The starting design was an 88-residue minibinder modelled against a DUF4085 family protein from Viridibacillus. It laid its four-stranded sheet across the target's helices, while its first helix and nearby loops reached a neighboring, largely acidic surface.

Target sequence: MKYFTKQWFEENQLSNYLFFLVTMVDWEEEKAYYREYGIDLEQERKMELQRDREKLLRFLPEEFHPFVLDGSIIAGSPNDNLRNLAKIWLEHFDALSNEKFERCAADFISAKSKLPKAVNDLFVDSFHDAIIQTIERNADHTCTIKLNLENTYHENDMLIITFTGVSEFTSTASVGNGSWWLYEEVSIVEGGFRLNVLFDSPLAEFTIVAKDVVIESKQ

Starting binder sequence: GYRIEEKVKRVKLFGKDKVISIVRVTFITEDGKRPTLIISHRGRIPPKKLKRVEKIAEEFAETGDPERAIEDLRELFRSGWARIALNV

Here is the predicted structure of the unmutated complex.
Amino acid sequence: MKYFTKQWFEENQLSNYLFFLVTMVDWEEEKAYYREYGIDLEQERKMELQRDREKLLRFLPEEFHPFVLDGSIIAGSPNDNLRNLAKIWLEHFDALSNEKFERCAADFISAKSKLPKAVNDLFVDSFHDAIIQTIERNADHTCTIKLNLENTYHENDMLIITFTGVSEFTSTASVGNGSWWLYEEVSIVEGGFRLNVLFDSPLAEFTIVAKDVVIESKQ
Amino acid sequence: GYRIEEKVKRVKLFGKDKVISIVRVTFITEDGKRPTLIISHRGRIPPKKLKRVEKIAEEFAETGDPERAIEDLRELFRSGWARIALNV
């Protein structure tokens, strides 16, 4: 992966935590809203913090650590210092992430004239949130992936992709039934293309190098 | 039965308009309890995901199993930049 690395994804998950912290304008009003529906927001946030404590301490800059350790991070609105720290970090991370998305898109656009038509057509839209149903490597140097698209913006509920002329197939962890497609990168190589995918469940950087694809869609 | 409500909250961050989608699922059980789940999603929720929420709620209406429905909703929004809170 050139842009959507495992490291970037872990920081990106953290950015979501801080996003909800910063956008919580009034802690007392937020608690009152949830209480209206029988939900104890403070208890929910404490359980969330307990679950995520190690991750927060690992990836947040040191200046956040006192708020993680004393638990005050669950209620951002009463603490202007915490909110300002989070806003500064988020603005910087948001800018870096937007640059990655823009460069990835530009790389794909610049490669389109050299990619097979089927490859270009396949990756016009991201497969974000697709789930692998099956993945099979065949003796004829093909690899067939059946994707469940029910969680995506795609019109079809299922897609079968057969990669042909496969010359590389590697992953940093297992990829199979239930693997969650997060982000992809497509690039030109001599004689074909490289697809890099960041999967979750488990978190894995996957690579396939192939000559072309054959696509089957089912509704 | 069940009730699903979606509300869109607009916030300004870094000089840009940002969207938070809030989805509230209230399950209506025969014992008069109303298990409620609130999903706060960064950005708009894809229409297909909202249809999945409806399917999960319909399955609850048939089975009466709120724990199963809650688990399915947690899974559906696992990667979708969501915070989920519940009263069960």

On the sheet, binder L13, K18, I20 and R42 gathered around target F19, and binder R24, T36 and I38 met target Y37. From the helix, binder K48, K49 and R52 formed salt bridges with target D157, D129 and E150, respectively. All structures and effects described here were predicted computationally, not measured. Each variant carried binder mutations made on the parent, the best design at that point.

The first variant, F14K/N87L, was predicted to destabilize the complex severely. In the parent, binder F14 had rested against target K87, L90 and E91, and binder N87 had hydrogen bonded to the backbone of target Y37. The variant could not be placed reliably, so disruption of these loop contacts remained only a possible cause.

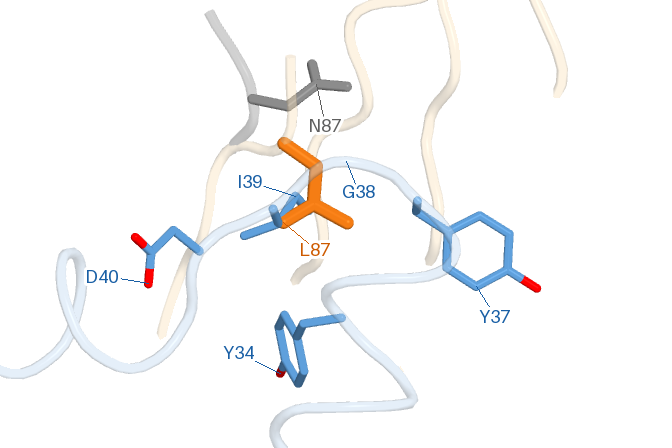
N87L superimposed on the parent's pose near target Y37 and G38, with the old side chain gray, the new one orange and target residues blue. These views use one predicted model apiece and draw its polar contacts as dashes; the text follows the consensus of the predictions, so the two can differ.

K18Y/N87S outperformed the starting design in silico and became the parent. On the second strand, Y18 kept the contact with target F19 and added a hydrogen bond to target D94, which also gained salt bridges from binder K16 and R42. S87 still touched target G38 but gave up the backbone bond. Tyrosine's combination of ring and hydroxyl plausibly suited this mixed surface, although neither mutation was tested alone.

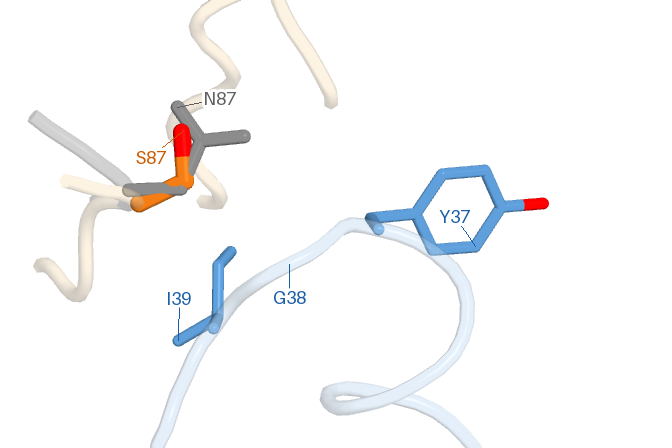
N87S beside target Y37, G38 and I39.

L13A/I38V was computed to be unfavorable. In the third strand, V38 retained the contacts with target Y34 and I39, whereas A13 in the first strand lost target F19 and only grazed V22. Binder F14 also left target L90 and E91, suggesting that the leucine had helped to seat this edge of the sheet.

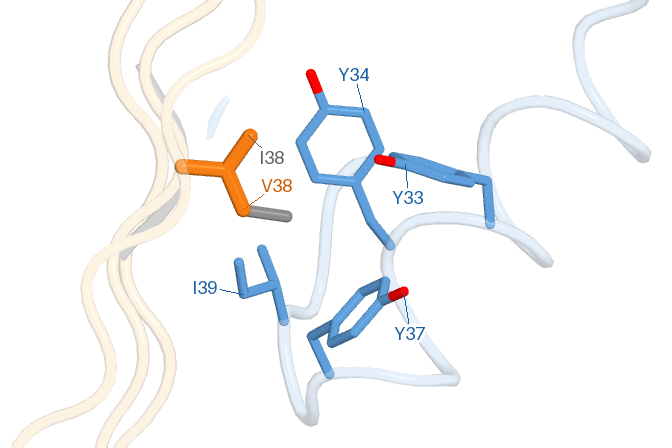
I38V among target Y33, Y34, Y37 and I39.

R24K/K49E/R78F underperformed by a wide margin in silico. The parent's R24 had hydrogen bonded to target Y33 and Y37, its K49 had paired with target D129, and its R78 had bonded to target Q13 and S201. No dependable pose emerged for the variant. Repulsion between the new glutamate and target D129 may have contributed.

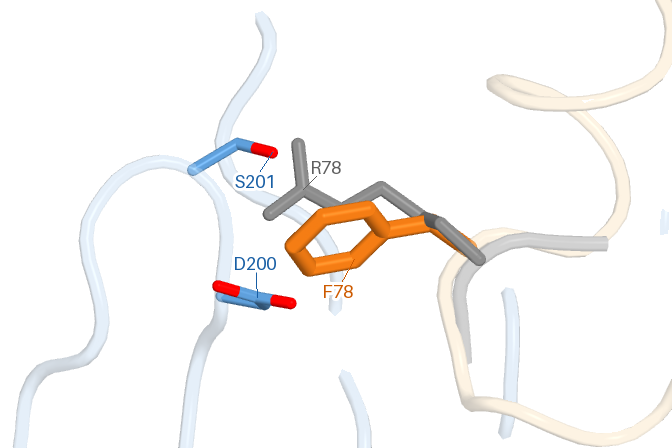
R78F overlaid on the parent's pose beside target D200 and S201.

The combination R24M/R83Y/I84H was predicted to destabilize the complex. M24 still lay against target Y37 but lacked arginine's hydrogen bonds. On the fourth strand, Y83 traded a salt bridge with target E48 for contacts with target Y34 and L41, while H84 stayed peripheral. The new contacts apparently did not repay the lost ones.

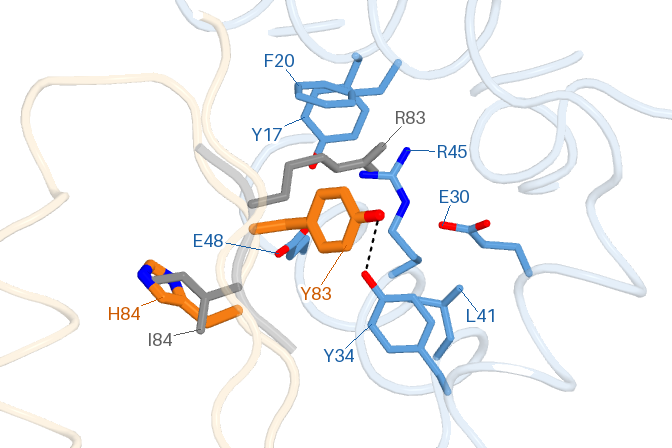
R83Y and I84H near target F20, Y34, L41, R45 and E48.

For Y18R/A85P/L86I, the computed effect was unfavorable. R18 lost the tyrosine's hold on target F19 and D94, and P85 lost alanine's packing against target Y34, although I86 gained contacts with target E44, M47 and E48. Proline, which has no backbone amide hydrogen, may also have disturbed the fourth strand.

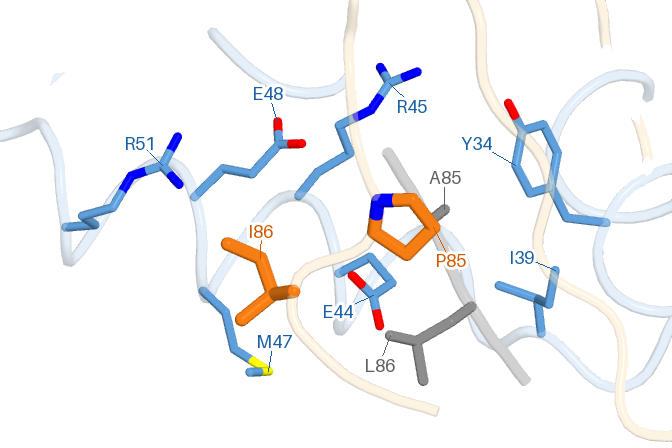
A85P and L86I near target Y34, E44, M47 and E48.

K16Y/S79K was computed to be neutral, and the parent was retained. Y16, on the second strand, forfeited the salt bridge to target D94. In its loop, K79 exchanged a hydrogen bond to target D129 for contacts with target W180 and S201 and a salt bridge to D200. Gains and losses may have cancelled, or each may have mattered little.

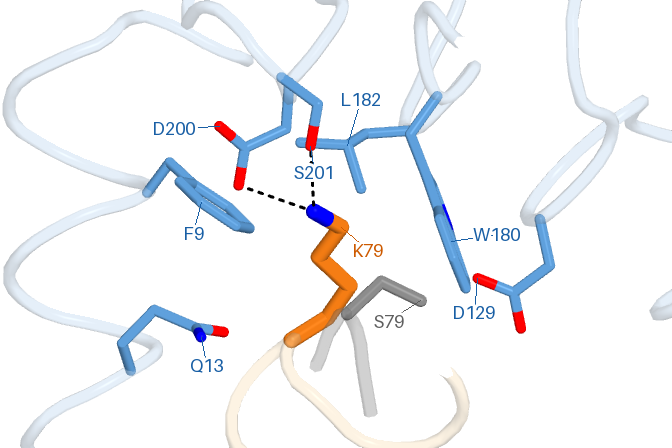
S79K near target D129, W180, D200 and S201.

The single mutation K16R performed about as well as the parent in silico and was not adopted. Arginine kept both the positive charge and the salt bridge to target D94.

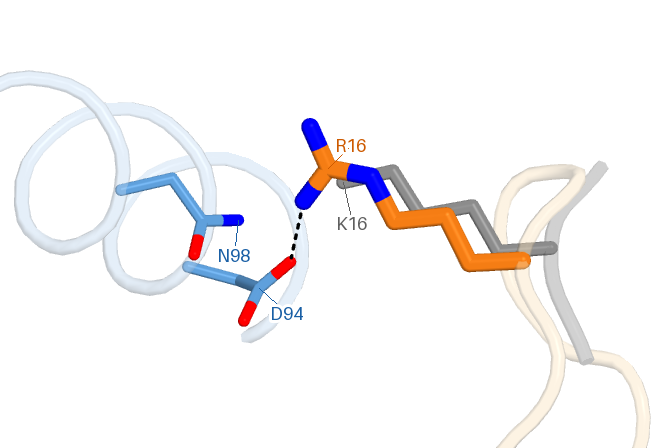
K16R beside target D94 and N98.

R83K/S87Y underperformed the parent in silico. K83 preserved the contacts with target F20 and E48 and remained near the like-charged target R45, but no longer packed against it. Y87 added target I39, while binder T36 lost target Y37. These modest shifts did not clearly explain the result.

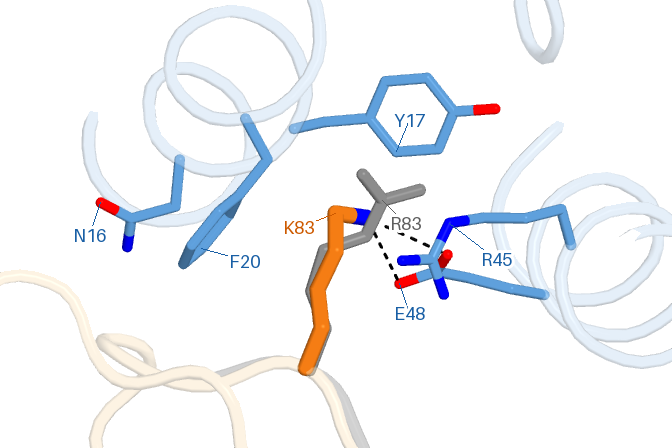
R83K near target F20, R45 and E48.

R52N was predicted to stabilize the complex and was carried forward. In the parent, this arginine of the first helix had hydrogen bonded to target N151 and no longer made its original salt bridge. Asparagine kept that hydrogen bond and added one to the backbone of target E150, so the short amide seemed a closer fit to this target loop.

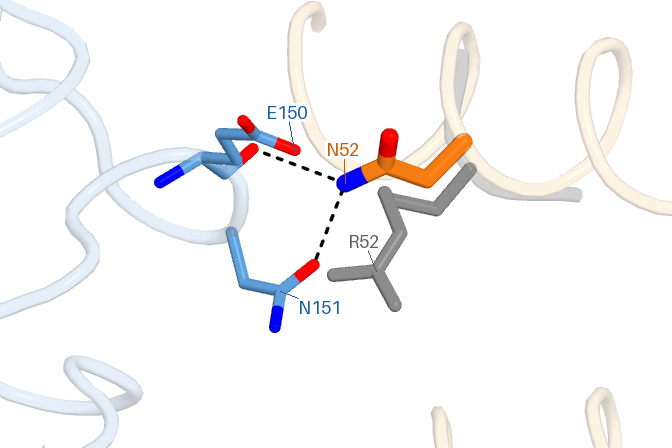
R52N beside target E150 and N151.

E30P/G80S/W81Q was computed to be favorable and became the parent. In the loop before the fourth strand, S80 made a backbone hydrogen bond to target Q13, which glycine had only brushed. Q81 replaced tryptophan's packing against target N12 with hydrogen bonds to its side chain and backbone, and binder S79 gained one to target D200. Polar residues plausibly matched this polar patch better, but a contribution from P30, which made no stable target contact, could not be excluded.

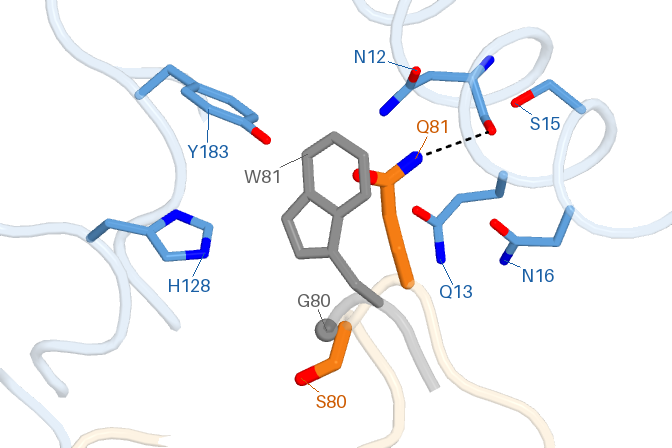
G80S and W81Q near target N12, Q13 and N16.

With F14N/I20L/L76Y, the complex was predicted to be destabilized. N14 bonded to the backbone of target K87 but lost target L90, and L20 kept target F19 but lost F20. Binder K16 and R42 also lost polar contacts. Y76, in the second helix, newly engaged target N151 and W180, seemingly too little to offset these losses.

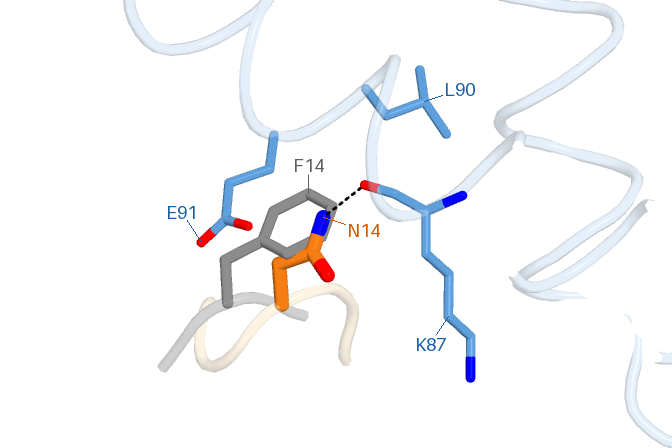
F14N beside target K87, L90 and E91.

K16R, repeated on the newer parent, left predicted stability essentially unchanged and was set aside. This time arginine only skimmed target D94 and N98, while binder Y18 gained packing against D94 and binder Q81 lost its bond to the target N12 backbone. The salt bridge from position 16 therefore appeared dispensable.

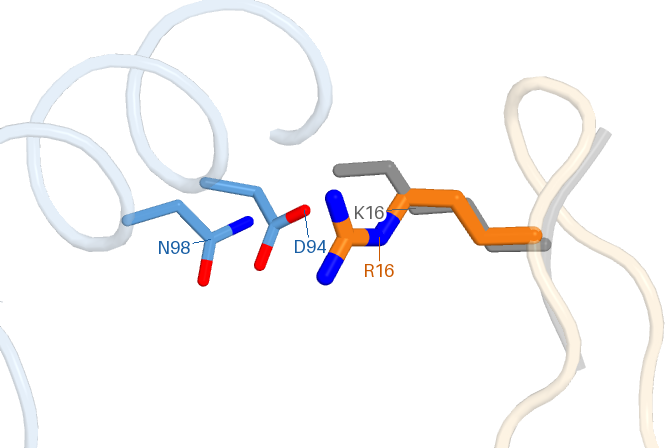
K16R with target D94 and N98.

T36S was computed to be unfavorable. Threonine on the third strand had packed against target Y37, which serine scarcely reached, although binder I38 gained a contact with target Y33. Since only a methyl group was removed, its packing against the ring probably mattered, perhaps along with threonine's greater preference for strands.

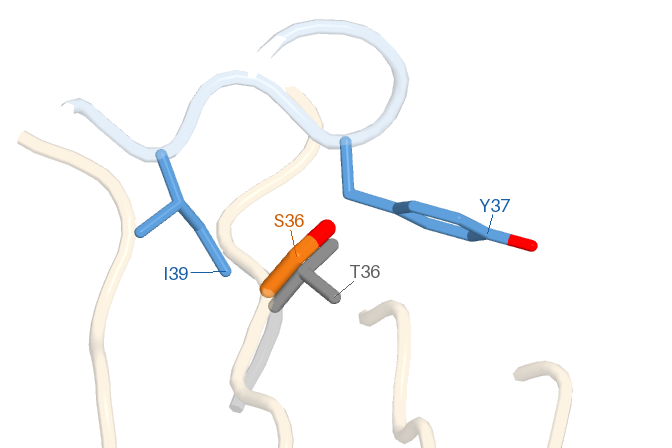
T36S beside target Y37 and I39.

I45F/S80L/R83F greatly underperformed in silico. F45, like isoleucine, hardly met target Y153, and L80 lost the backbone bond to target Q13. F83 lay among target Y34, L41, E44, R45 and E48, but without the salt bridge or the contact with target F20. Binder S40 and R42 also left that ring, and S40 lost its bond to target Y34, suggesting that added bulk had unseated the sheet.

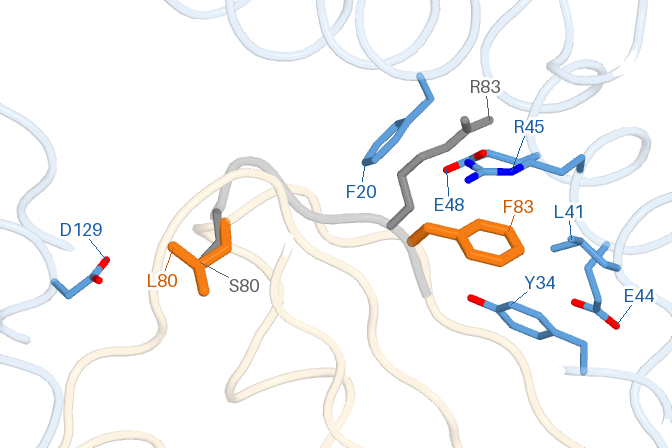
R83F and S80L with target F20, Y34, R45, E48 and D129.

The best design overall thus carried K18Y/E30P/R52N/G80S/W81Q/N87S. It far outperformed the starting design in silico, and its interface was predicted with confidence.

Final binder sequence: GYRIEEKVKRVKLFGKDYVISIVRVTFITPDGKRPTLIISHRGRIPPKKLKNVEKIAEEFAETGDPERAIEDLRELFRSSQARIALSV

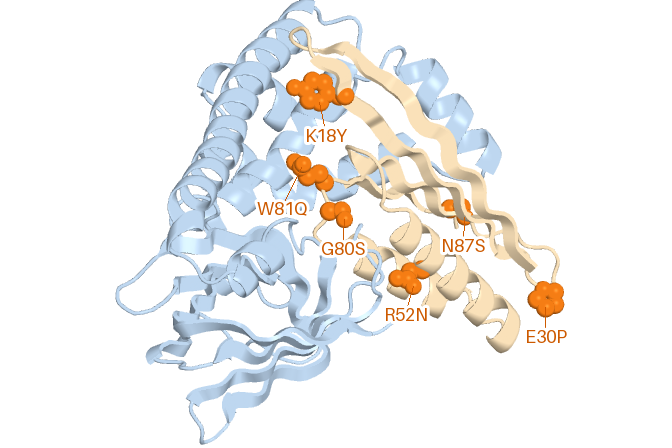
The final complex, with the target pale blue, the binder pale orange and side chains that differ from the start as orange spheres.

Taken together, the predictions favored a sheet that closely covered the target's aromatic residues. Binder L13, Y18 and I20 supplied nonpolar surface around target F19, with the tyrosine also reaching target D94, and binder F14 covered target L90. Around target Y33, Y34 and Y37, the favored arrangement combined hydrogen bonding from binder R24 and S40 with branched side chains at 36 and 38. On the polar side, it placed lysines at binder 48 and 49 and arginines at 78 and 83 opposite target carboxylates, a short amide at 52, and hydrogen-bonding residues at 79 to 81.

Only the preferences for binder N52 and T36, and the tolerance of lysine or arginine at 16, were isolated by single mutations. The rest were inferred from contacts and combined changes. Within that limit, the predictions argued against trimming the sheet's packing side chains, making position 14 polar, replacing R24 or R83, facing target D129 with an acid, or putting proline in the fourth strand.